Client: One helical arginine on bovine angiogenin-2 is met by both chains of my antibody Fv. What does the site around it want from a binder?

Target: QNDAYRGFLRKHYDPSPTGHDDRYCNTMMERRNMTRPCKDTNTFIHGNSDDIRAVCDDRNGEPYRNGLRRSRSPFQVTTCRHRGGSPRPPCRYRAFRANRVIVIRCRDGFPIHLEENFIPPRP

Starting design: VH: QVQLQESGPGLVKPSQTLSLTCSFSGFSGSTSGMNFGWIRQPSGKGLEWLAYIRYDDKKYYNPSLKSRLTISKDTSKNQVSLKITSVTAADTAVYFCARLLSTDFDYWGQGTLVTVSS VL: DIQMTQSTSSLSASVGDRVTITCRASQRVDIFLAWYQQKPGKAVKLLIYYADNLESGVPSRFSGSGSGTDYTLTISSLQQEDFATYFCQQALNDPWTFGQGTKLEIK

Here is the predicted structure of the unmutated complex.
């Protein structure tokens, strides 16, 4: 489980973002090894990792379809979407900021997958 | 070739304000989208992170020193500056500037020694 | 604050040796660990980021490992140019903090 959780953190967790714009996305996707080939969409969750782990139990999470769990509290996130064109570097991304609940898969109390296709309910 | 170069006063008297400038060059393209920080090292001791400034001018300071620190940038001059007020002998150190990439510093200057002495 | 401890301040080794430098965090830092090399009069050099990612241009004899609180930097076959001081850094929590350094010296 440590390997799957470590992979989740590399792909989806940034505790101290140095930005939230297209340049941030281009840098992060490259340094987190998601550009060979250019991954189409990836979300980075900001804040405290303990709050993300709490989604895996009733402290901050609730059951969601297909064995996933949805957070009770929102998280600041930055979603990076590939602009299209070449599937190889240099990858160009457009950044989207949001404050929203997340949907994750957990194993043994640790996040192992973030559901990118979740559309949060409108307030 | 990427270079960062610190410049400072060398010698500063106690209670004065220490001013440091970092000039950077050799980056391809615009530097307006880059983040920079300051780290210091007292003689024979470890490194201490001081501050960083984001491309959008948001600033972060080491909490233990925050009341005395001011970081700023001038992208038209390719410079980042740090001021430390009310210096004491404890502020004697080599001061480094560095580019912040994500959460790590990938390019550093050679450092500039500042001595605080009466 | 997360304290980073490098329990060995100085190591002696010969060219060709396998060298391991350790770093312990006072709290879990997960992947948010970097290693730096410092030589007198030279700019500090990033070696490893995110615990085990080798920075571009750094020789493959350098590697990082560890998770949670315990991390190591390994030099598989020490070269003359590797005699330097090595620092770890955590970047999970503000303030970002560094270890006190491990000086690697010629035996």
């Amino acid at each position: 489980q440590n390997d799957a959780y470590r992979g989740f953190l590399r792909k989806h967790y940034d505790p101290s973002p140095t930005g939230h714009d297209d340049r941030y996305c281009n840098t992060m996707m490259e340094r987190r090894n998601m550009t060979r080939p250019c991954k189409d969409t990836n979300t980075f969750i900001h804040g405290n990792s303990d709050d993300i782990r709490a989604v895996c139990d009733d402290r901050n999470g609730e059951p969601y379809r297909n064995g996933l769990r949805r957070s009770r509290s929102p998280f600041q996130v930055t979603t990076c979407r590939h602009r299209g064109g070449s599937p190889r570097p240099p990858c160009r991304y457009r950044a989207f900021r949001a404050n929203r609940v997340i949907v994750i898969r957990c194993r043994d109390g640790f996040p192992i997958h973030l559901e990118e296709n979740f559309i949060p309910p409108r307030p | 070739q990427v270079q960062l170069q610190e410049s400072g006063p060398g010698l500063v008297k106690p209670s004065q304000t220490l001013s440091l400038t970092c000039s950077f060059s050799g980056f391809s393209g615009s530097t307006s989208g880059m983040n920079f920080g300051w780290i210091r090292q007292p003689s024979g001791k470890g490194l201490e992170w001081l501050a960083y400034i984001r491309y959008d001018d948001k600033k972060y300071y080491n909490p233990s020193l925050k009341s005395r620190l001011t970081i700023s940038k001038d992208t038209s001059k390719n410079q980042v500056s740090l001021k430390i007020t009310s210096v004491t002998a404890a502020d004697t150190a080599v001061y480094f500037c560095a580019r912040l990439l994500s959460t790590d510093f990938d390019y550093w200057g050679q450092g500039t020694l500042v001595t605080v002495s009466s | 604050d997360i304290q980073m401890t490098q329990s060995t301040s100085s190591l002696s080794a010969s060219v060709g040796d396998r060298v391991t430098i350790t770093c312990r965090a006072s709290q879990r830092v997960d992947i948010f660990l970097a290693w730096y090399q410092q030589k007198p009069g030279k700019a500090v050099k990033l070696l490893i980021y995110y615990a085990d990612n080798l920075e571009s241009g750094v020789p493959s004899r350098f590697s990082g490992s560890g998770s949670g609180t315990d991390y190591t930097l390994t030099i598989s076959s020490l070269q003359q140019e590797d005699f330097a001081t090595y620092f770890c850094q955590q970047a999970l929590n503000d303030p970002w903090t560094f270890g006190q350094g491990t000086k690697l010296e010629i035996k």

Consultant: That is target Arg31, salt-bridged to heavy Asp104 and light Glu55. All structures and binding effects here come from modeling, and none has been tested experimentally. Numbering runs sequentially along each chain, with antibody residues marked heavy or light.

Client: What happens with heavy G33S and light N93K?

Consultant: Predicted affinity is higher, and both carry forward. In CDR-H1, heavy Ser33 rests against target Arg23, which glycine only grazes. In CDR-L3, light Lys93 just reaches target Asp50, whereas asparagine has no steady partner. Added packing or charge attraction could be responsible.

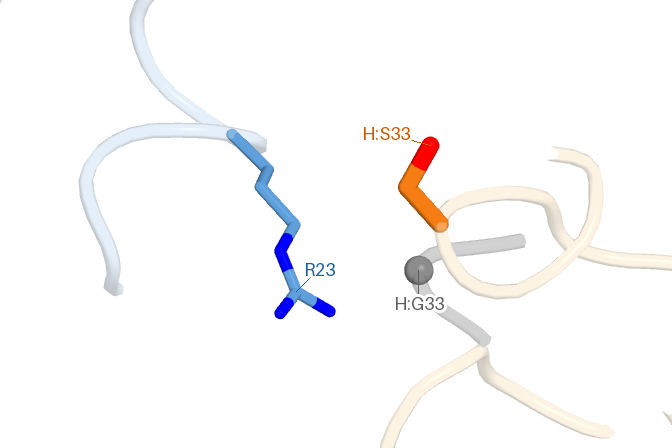
Heavy G33S is shown near target Arg23, with the old residue gray, the new one orange and the target blue. Here and below, any dashes link polar atoms that lie close in one sampled model; some don't hold up in repeat predictions, and the text doesn't count them.

Client: And light D30R with A51P?

Consultant: The pair is computed to be strongly unfavorable against the best design so far, and is dropped. Light Arg30 in CDR-L1 keeps aspartate's contact with target Leu9, adding Tyr5 and a hydrogen bond to Asn2. Light position 51 skims target Arg6 either way. These contacts don't explain the loss; proline may strain CDR-L2, or positive charge may suit this arginine-rich helix poorly.

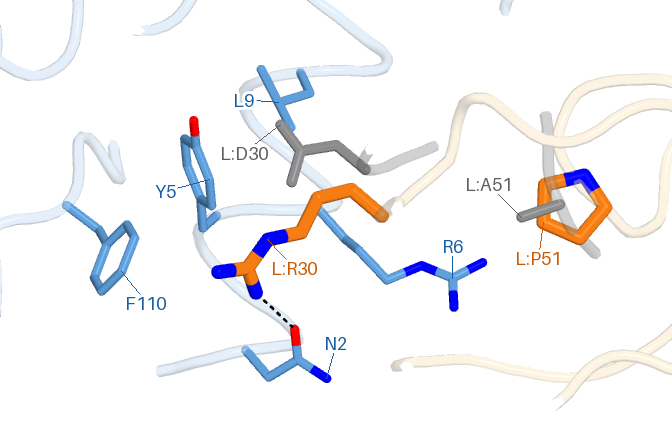
Light D30R and A51P appear with target Asn2, Tyr5, Arg6 and Leu9.

Client: What about heavy R54Q in CDR-H2?

Consultant: It is expected to reduce affinity, so arginine stays. Both residues hydrogen-bond to the target's Pro17 backbone and lie against Thr18, leaving no clear local cause. Elsewhere, heavy Tyr55 loses its packing with target Gly19, and light Ile31 with target Arg6.

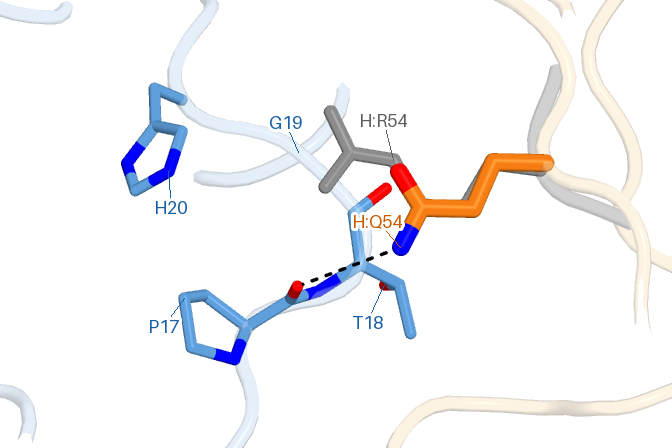
Heavy R54Q is drawn beside target Pro17 through His20.

Client: How do heavy D104E, light D30Y and light N53S fare?

Consultant: They are predicted to stabilize the complex, and all are kept. Where light Asp30 packs only against target Leu9, tyrosine covers Tyr5, Arg6 and Leu9, with a backbone hydrogen bond to Arg6. A broad ring plausibly suits that helix face. Heavy Glu104 in CDR-H3 preserves the salt bridge to target Arg31, while light Ser53 in CDR-L2 gives up faint contacts with target Arg10 and Asn33. This variant cannot apportion the credit.

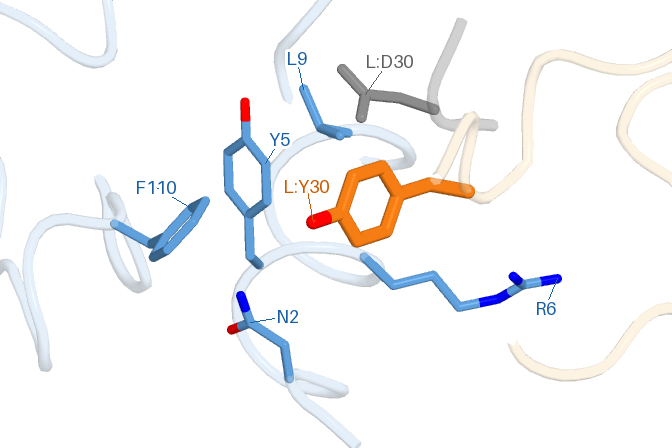
Light D30Y is shown with target Tyr5, Arg6 and Leu9.

Client: What of heavy S102F with light Y49D and L92T?

Consultant: Predicted affinity is far lower, and the set is discarded. Beforehand, heavy Ser102 in CDR-H3 hydrogen-bonds to target Asp14 and Ser16 and sits against Met28. Light Tyr49, in the framework, leans on target Arg31, and light Leu92 makes only glancing contacts. The variant has no reliable binding geometry, so crowding by phenylalanine is only a guess.

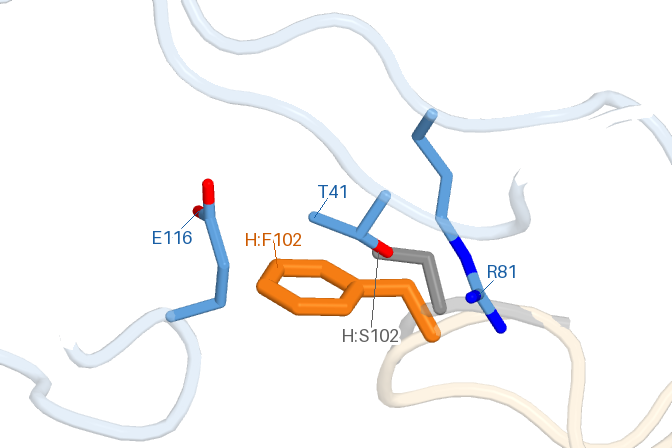
Heavy S102F appears near target Thr41, Arg81 and Glu116, with the old binder laid onto the new pose.

Client: Suppose the mutations are heavy S33V, light F32Y and light Y50W?

Consultant: Together they are expected to reduce affinity sharply, and none is retained. In the best design so far, light Phe32 meets target Leu9 and Tyr13, while light Tyr50 lies along target Arg31 and Arg32, hydrogen-bonding to the latter. Heavy Ser33 is by now marginal. Larger rings may not fit, but the variant cannot be placed with confidence.

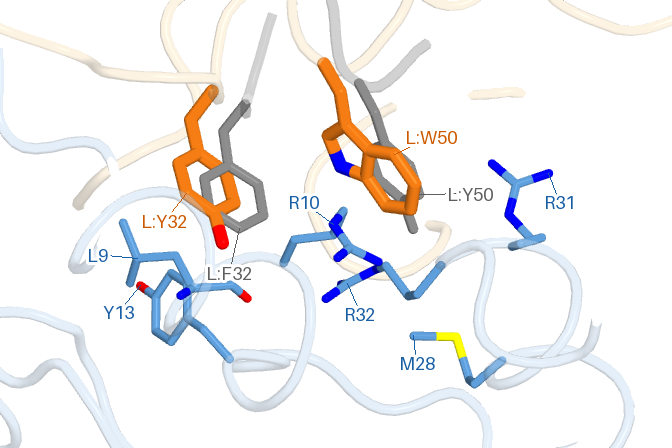
Light F32Y and Y50W are drawn among target Leu9, Tyr13, Arg31 and Arg32.

Client: And heavy S102I with light Y30F?

Consultant: This is computed to be highly unfavorable and is set aside. With no trustworthy pose, the new contacts are unknown. Both mutations remove a hydroxyl, and isoleucine's side chain cannot replace serine's hydrogen bond to target Asp14. That makes it my suspect, though neither mutation is isolated.

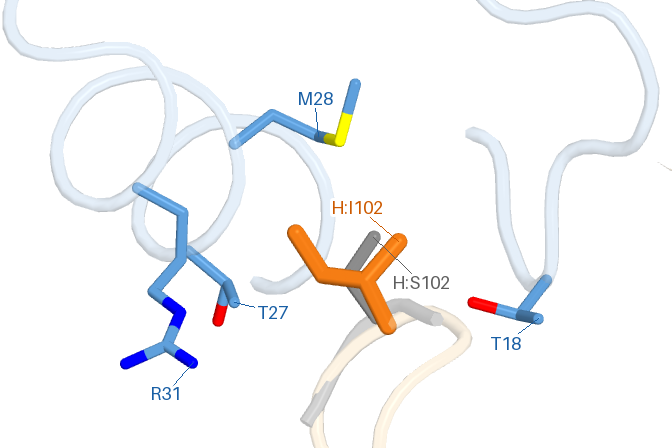
Heavy S102I appears near target Thr18, Thr27, Met28 and Arg31, with the old binder superimposed on the new pose.

Client: How about heavy N35Y with light Y30D and K93N?

Consultant: They are predicted to destabilize the complex greatly, so none carries forward. The replaced residues hold three patches: heavy Asn35 in CDR-H1 bonds to the target backbone at Ser16 and Pro17, light Tyr30 covers the first helix, and light Lys93 now forms a salt bridge with target Asp50. The new arrangement is too uncertain to show which matters most.

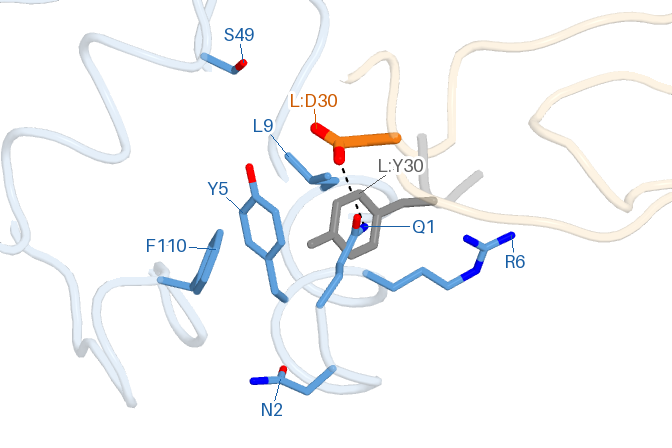
Light Y30D is shown with target Gln1, Tyr5, Arg6 and Leu9.

Client: What does light D94L in CDR-L3 do?

Consultant: Predicted affinity is slightly higher, making this the best design so far. Neither side chain touches the target steadily, but nearby light Leu92 gains a backbone hydrogen bond to target Tyr13. Any benefit is probably indirect, perhaps through the way the loop settles.

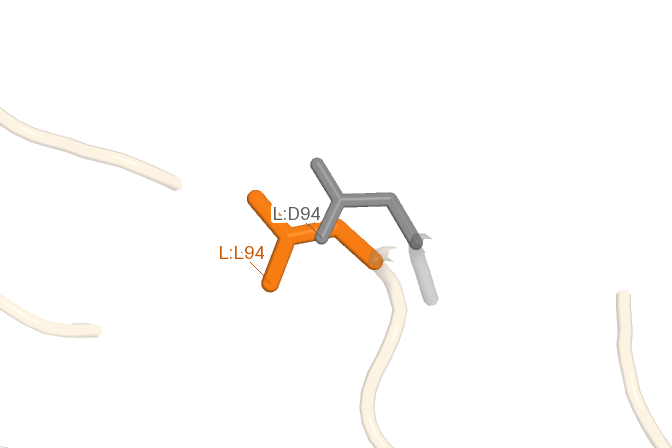
Light D94L is shown with no target residue close enough to draw.

Client: And heavy S102T alone?

Consultant: It is computed to be unfavorable, and serine stays. Threonine still meets target Met28 but loses the hydrogen bond to Asp14 and the backbone bond to Ser16. Since it also has a hydroxyl, the likely problem is shape: its extra methyl may prevent the alignment that serine achieves.

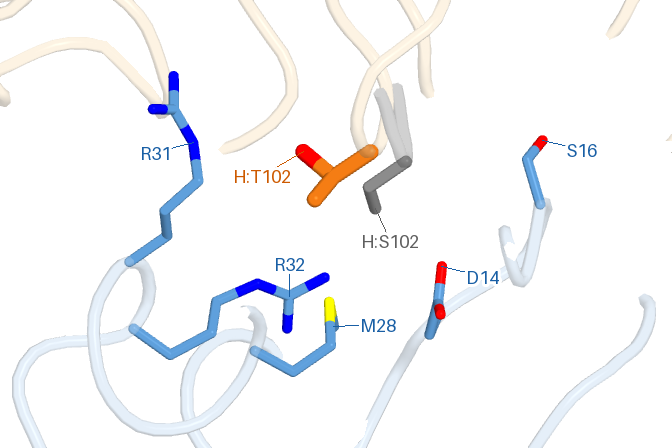
Heavy S102T is drawn with target Asp14, Ser16 and Met28.

Client: What comes of heavy S102N and E104Y?

Consultant: Lower predicted affinity, so both are dropped. Like threonine, heavy Asn102 retains target Met28 without either hydrogen bond. Heavy Tyr104 forfeits the salt bridge to target Arg31 and finds no lasting replacement. Either loss could account for the result.

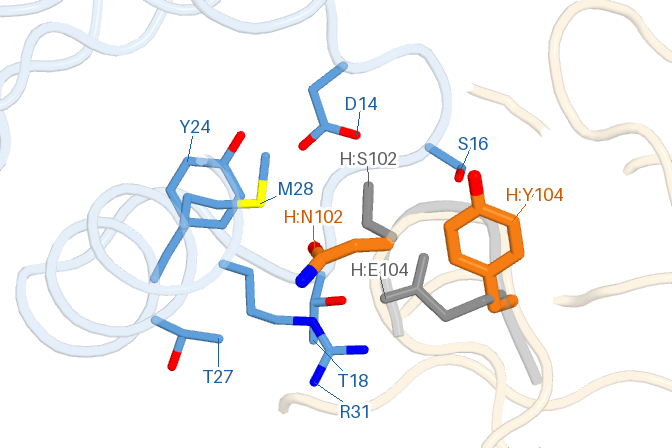
Heavy S102N and E104Y appear with target Asp14, Ser16, Met28 and Arg31.

Client: How does light Y30D do by itself?

Consultant: The reversion is expected to reduce affinity, so tyrosine remains. Aspartate hydrogen-bonds to target Gln1 and keeps Leu9, but the Tyr5 packing and backbone bond to Arg6 disappear. The pose also shifts, and heavy Asn35 loses its bonds to target Ser16 and Pro17. This isolates tyrosine's advantage and suggests that it helps seat both chains.

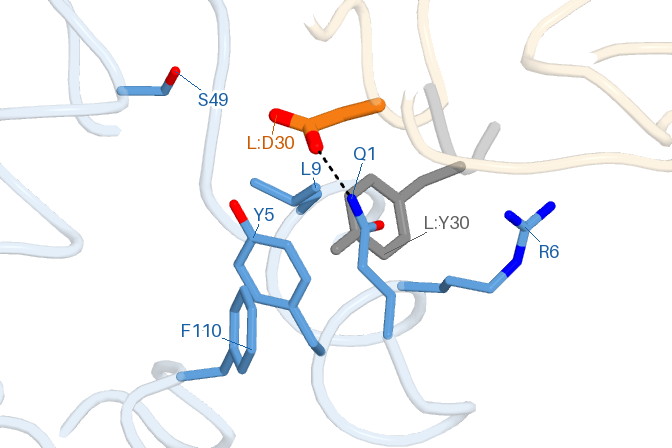
Light Y30D is drawn beside target Gln1, Tyr5, Arg6 and Leu9.

Client: And heavy N35Q with light R28N?

Consultant: That pair is predicted to destabilize the complex and is not kept. Heavy Gln35 holds the target's Ser16 backbone and Thr18 but misses the Pro17 bond, perhaps because it is too long. In CDR-L1, light Arg28 packs against and hydrogen-bonds to target Gln1, which the shorter asparagine hardly reaches.

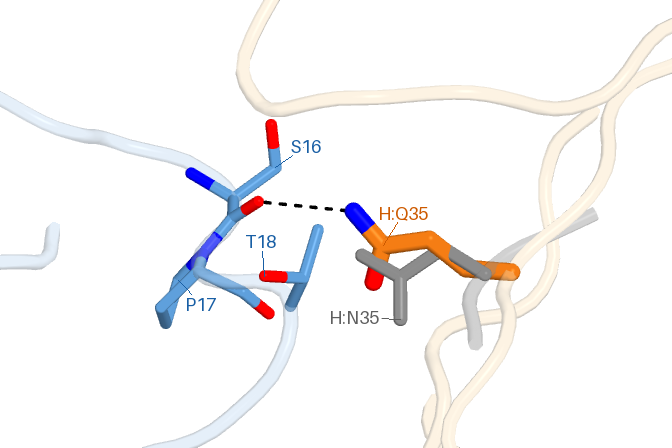
Heavy N35Q is shown with target Ser16, Pro17 and Thr18.

Client: What about heavy Y55N with light I31Q and Y49S?

Consultant: Predicted affinity is lower, and the best design so far stands. Heavy Tyr55 spans target Pro17 through Gly19 and hydrogen-bonds to His20; asparagine merely brushes them. Light Gln31 loses isoleucine's packing against target Arg6 and Arg10, and light Ser49 trades ring contact with target Arg31 for a hydrogen bond. Lost nonpolar surface is a plausible common cause.

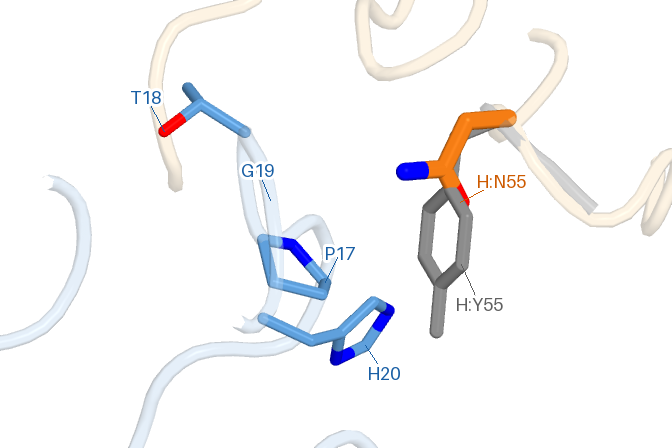
Heavy Y55N appears beside target Pro17 through His20, with the old binder laid onto the new pose.

Client: How do heavy R54F and T103G turn out?

Consultant: They are computed to be strongly unfavorable and are left out. Heavy position 54 moves its contact from target Pro17 to Ser16. In CDR-H3, glycine exchanges threonine's packing against target Pro15 for a backbone bond to Ser16. Heavy Tyr55 also loses its bond to target His20. Glycine may loosen the loop, but the contacts don't fully explain so large a drop.

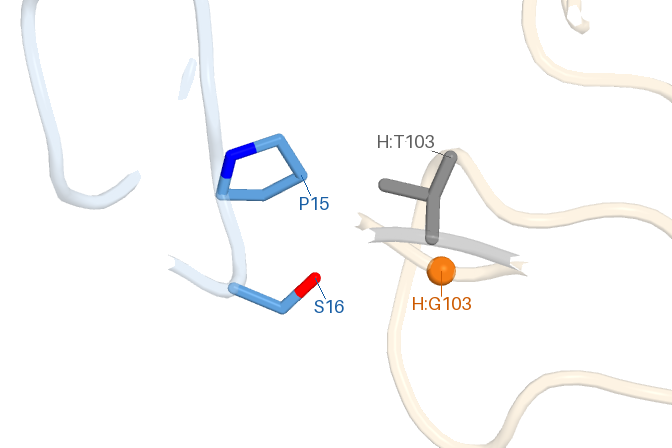
Heavy T103G is drawn with target Pro15 and Ser16.

Client: And heavy G29W and L100A with light Y30V?

Consultant: These are expected to reduce affinity and are not adopted. Heavy Trp29 finds no steady partner where glycine grazes target Arg23, and heavy position 100 remains peripheral near target Thr18. Light Val30 keeps much of tyrosine's footprint but misses target Tyr5. Heavy Ser102 also loses target Ser16 and Met28, possibly because the removed leucine supports CDR-H3.

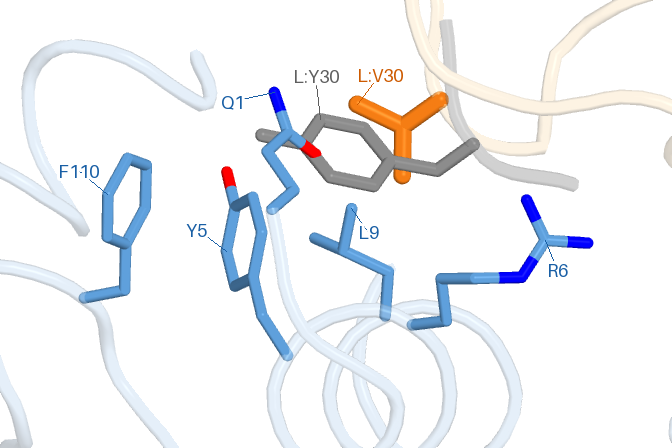
Light Y30V is shown with target Gln1, Tyr5, Arg6 and Leu9.

Client: Which design is best overall?

Consultant: The one carrying heavy G33S and D104E with light D30Y, N53S, N93K and D94L. Its predicted affinity is far higher than the starting design's, and its interface is modeled with confidence.

Final design: VH: QVQLQESGPGLVKPSQTLSLTCSFSGFSGSTSSMNFGWIRQPSGKGLEWLAYIRYDDKKYYNPSLKSRLTISKDTSKNQVSLKITSVTAADTAVYFCARLLSTEFDYWGQGTLVTVSS VL: DIQMTQSTSSLSASVGDRVTITCRASQRVYIFLAWYQQKPGKAVKLLIYYADSLESGVPSRFSGSGSGTDYTLTISSLQQEDFATYFCQQALKLPWTFGQGTKLEIK

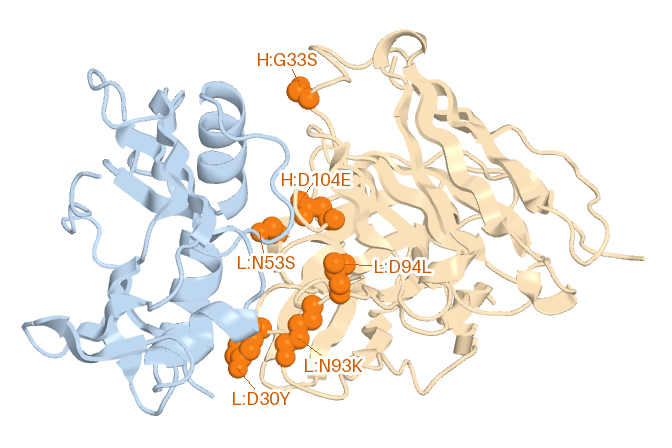
The whole final complex shows the target in pale blue and the binder in pale orange, with side chains that differ from the start as orange spheres.

Client: So what does this target want?

Consultant: Along the target loop from Asp14 to His20, the predictions favor small, well-placed hydrogen bonders, heavy Ser102 and Asn35, with packing from heavy Arg54, Tyr55 and Thr103. On the first helix they favor tyrosine at light position 30, alongside hydrophobic light Ile31 and Phe32. Target Arg31 and Arg32 are covered by the rings of light Tyr49 and Tyr50, while acidic heavy Glu104 and light Glu55 pair with Arg31. Light Asp52 and Lys93 supply opposite charges for target Arg10 and Asp50, respectively.

Single mutations most directly support heavy Ser102, heavy Arg54 and light Tyr30, with a slight predicted benefit from light Leu94; the rest depends on grouped mutations or modeled contacts. The predictions argue against enlarging heavy Ser102 or returning aspartate to light position 30 and, less certainly, against lengthening heavy Asn35, removing the acid at heavy position 104, or trading packing rings for small polar side chains.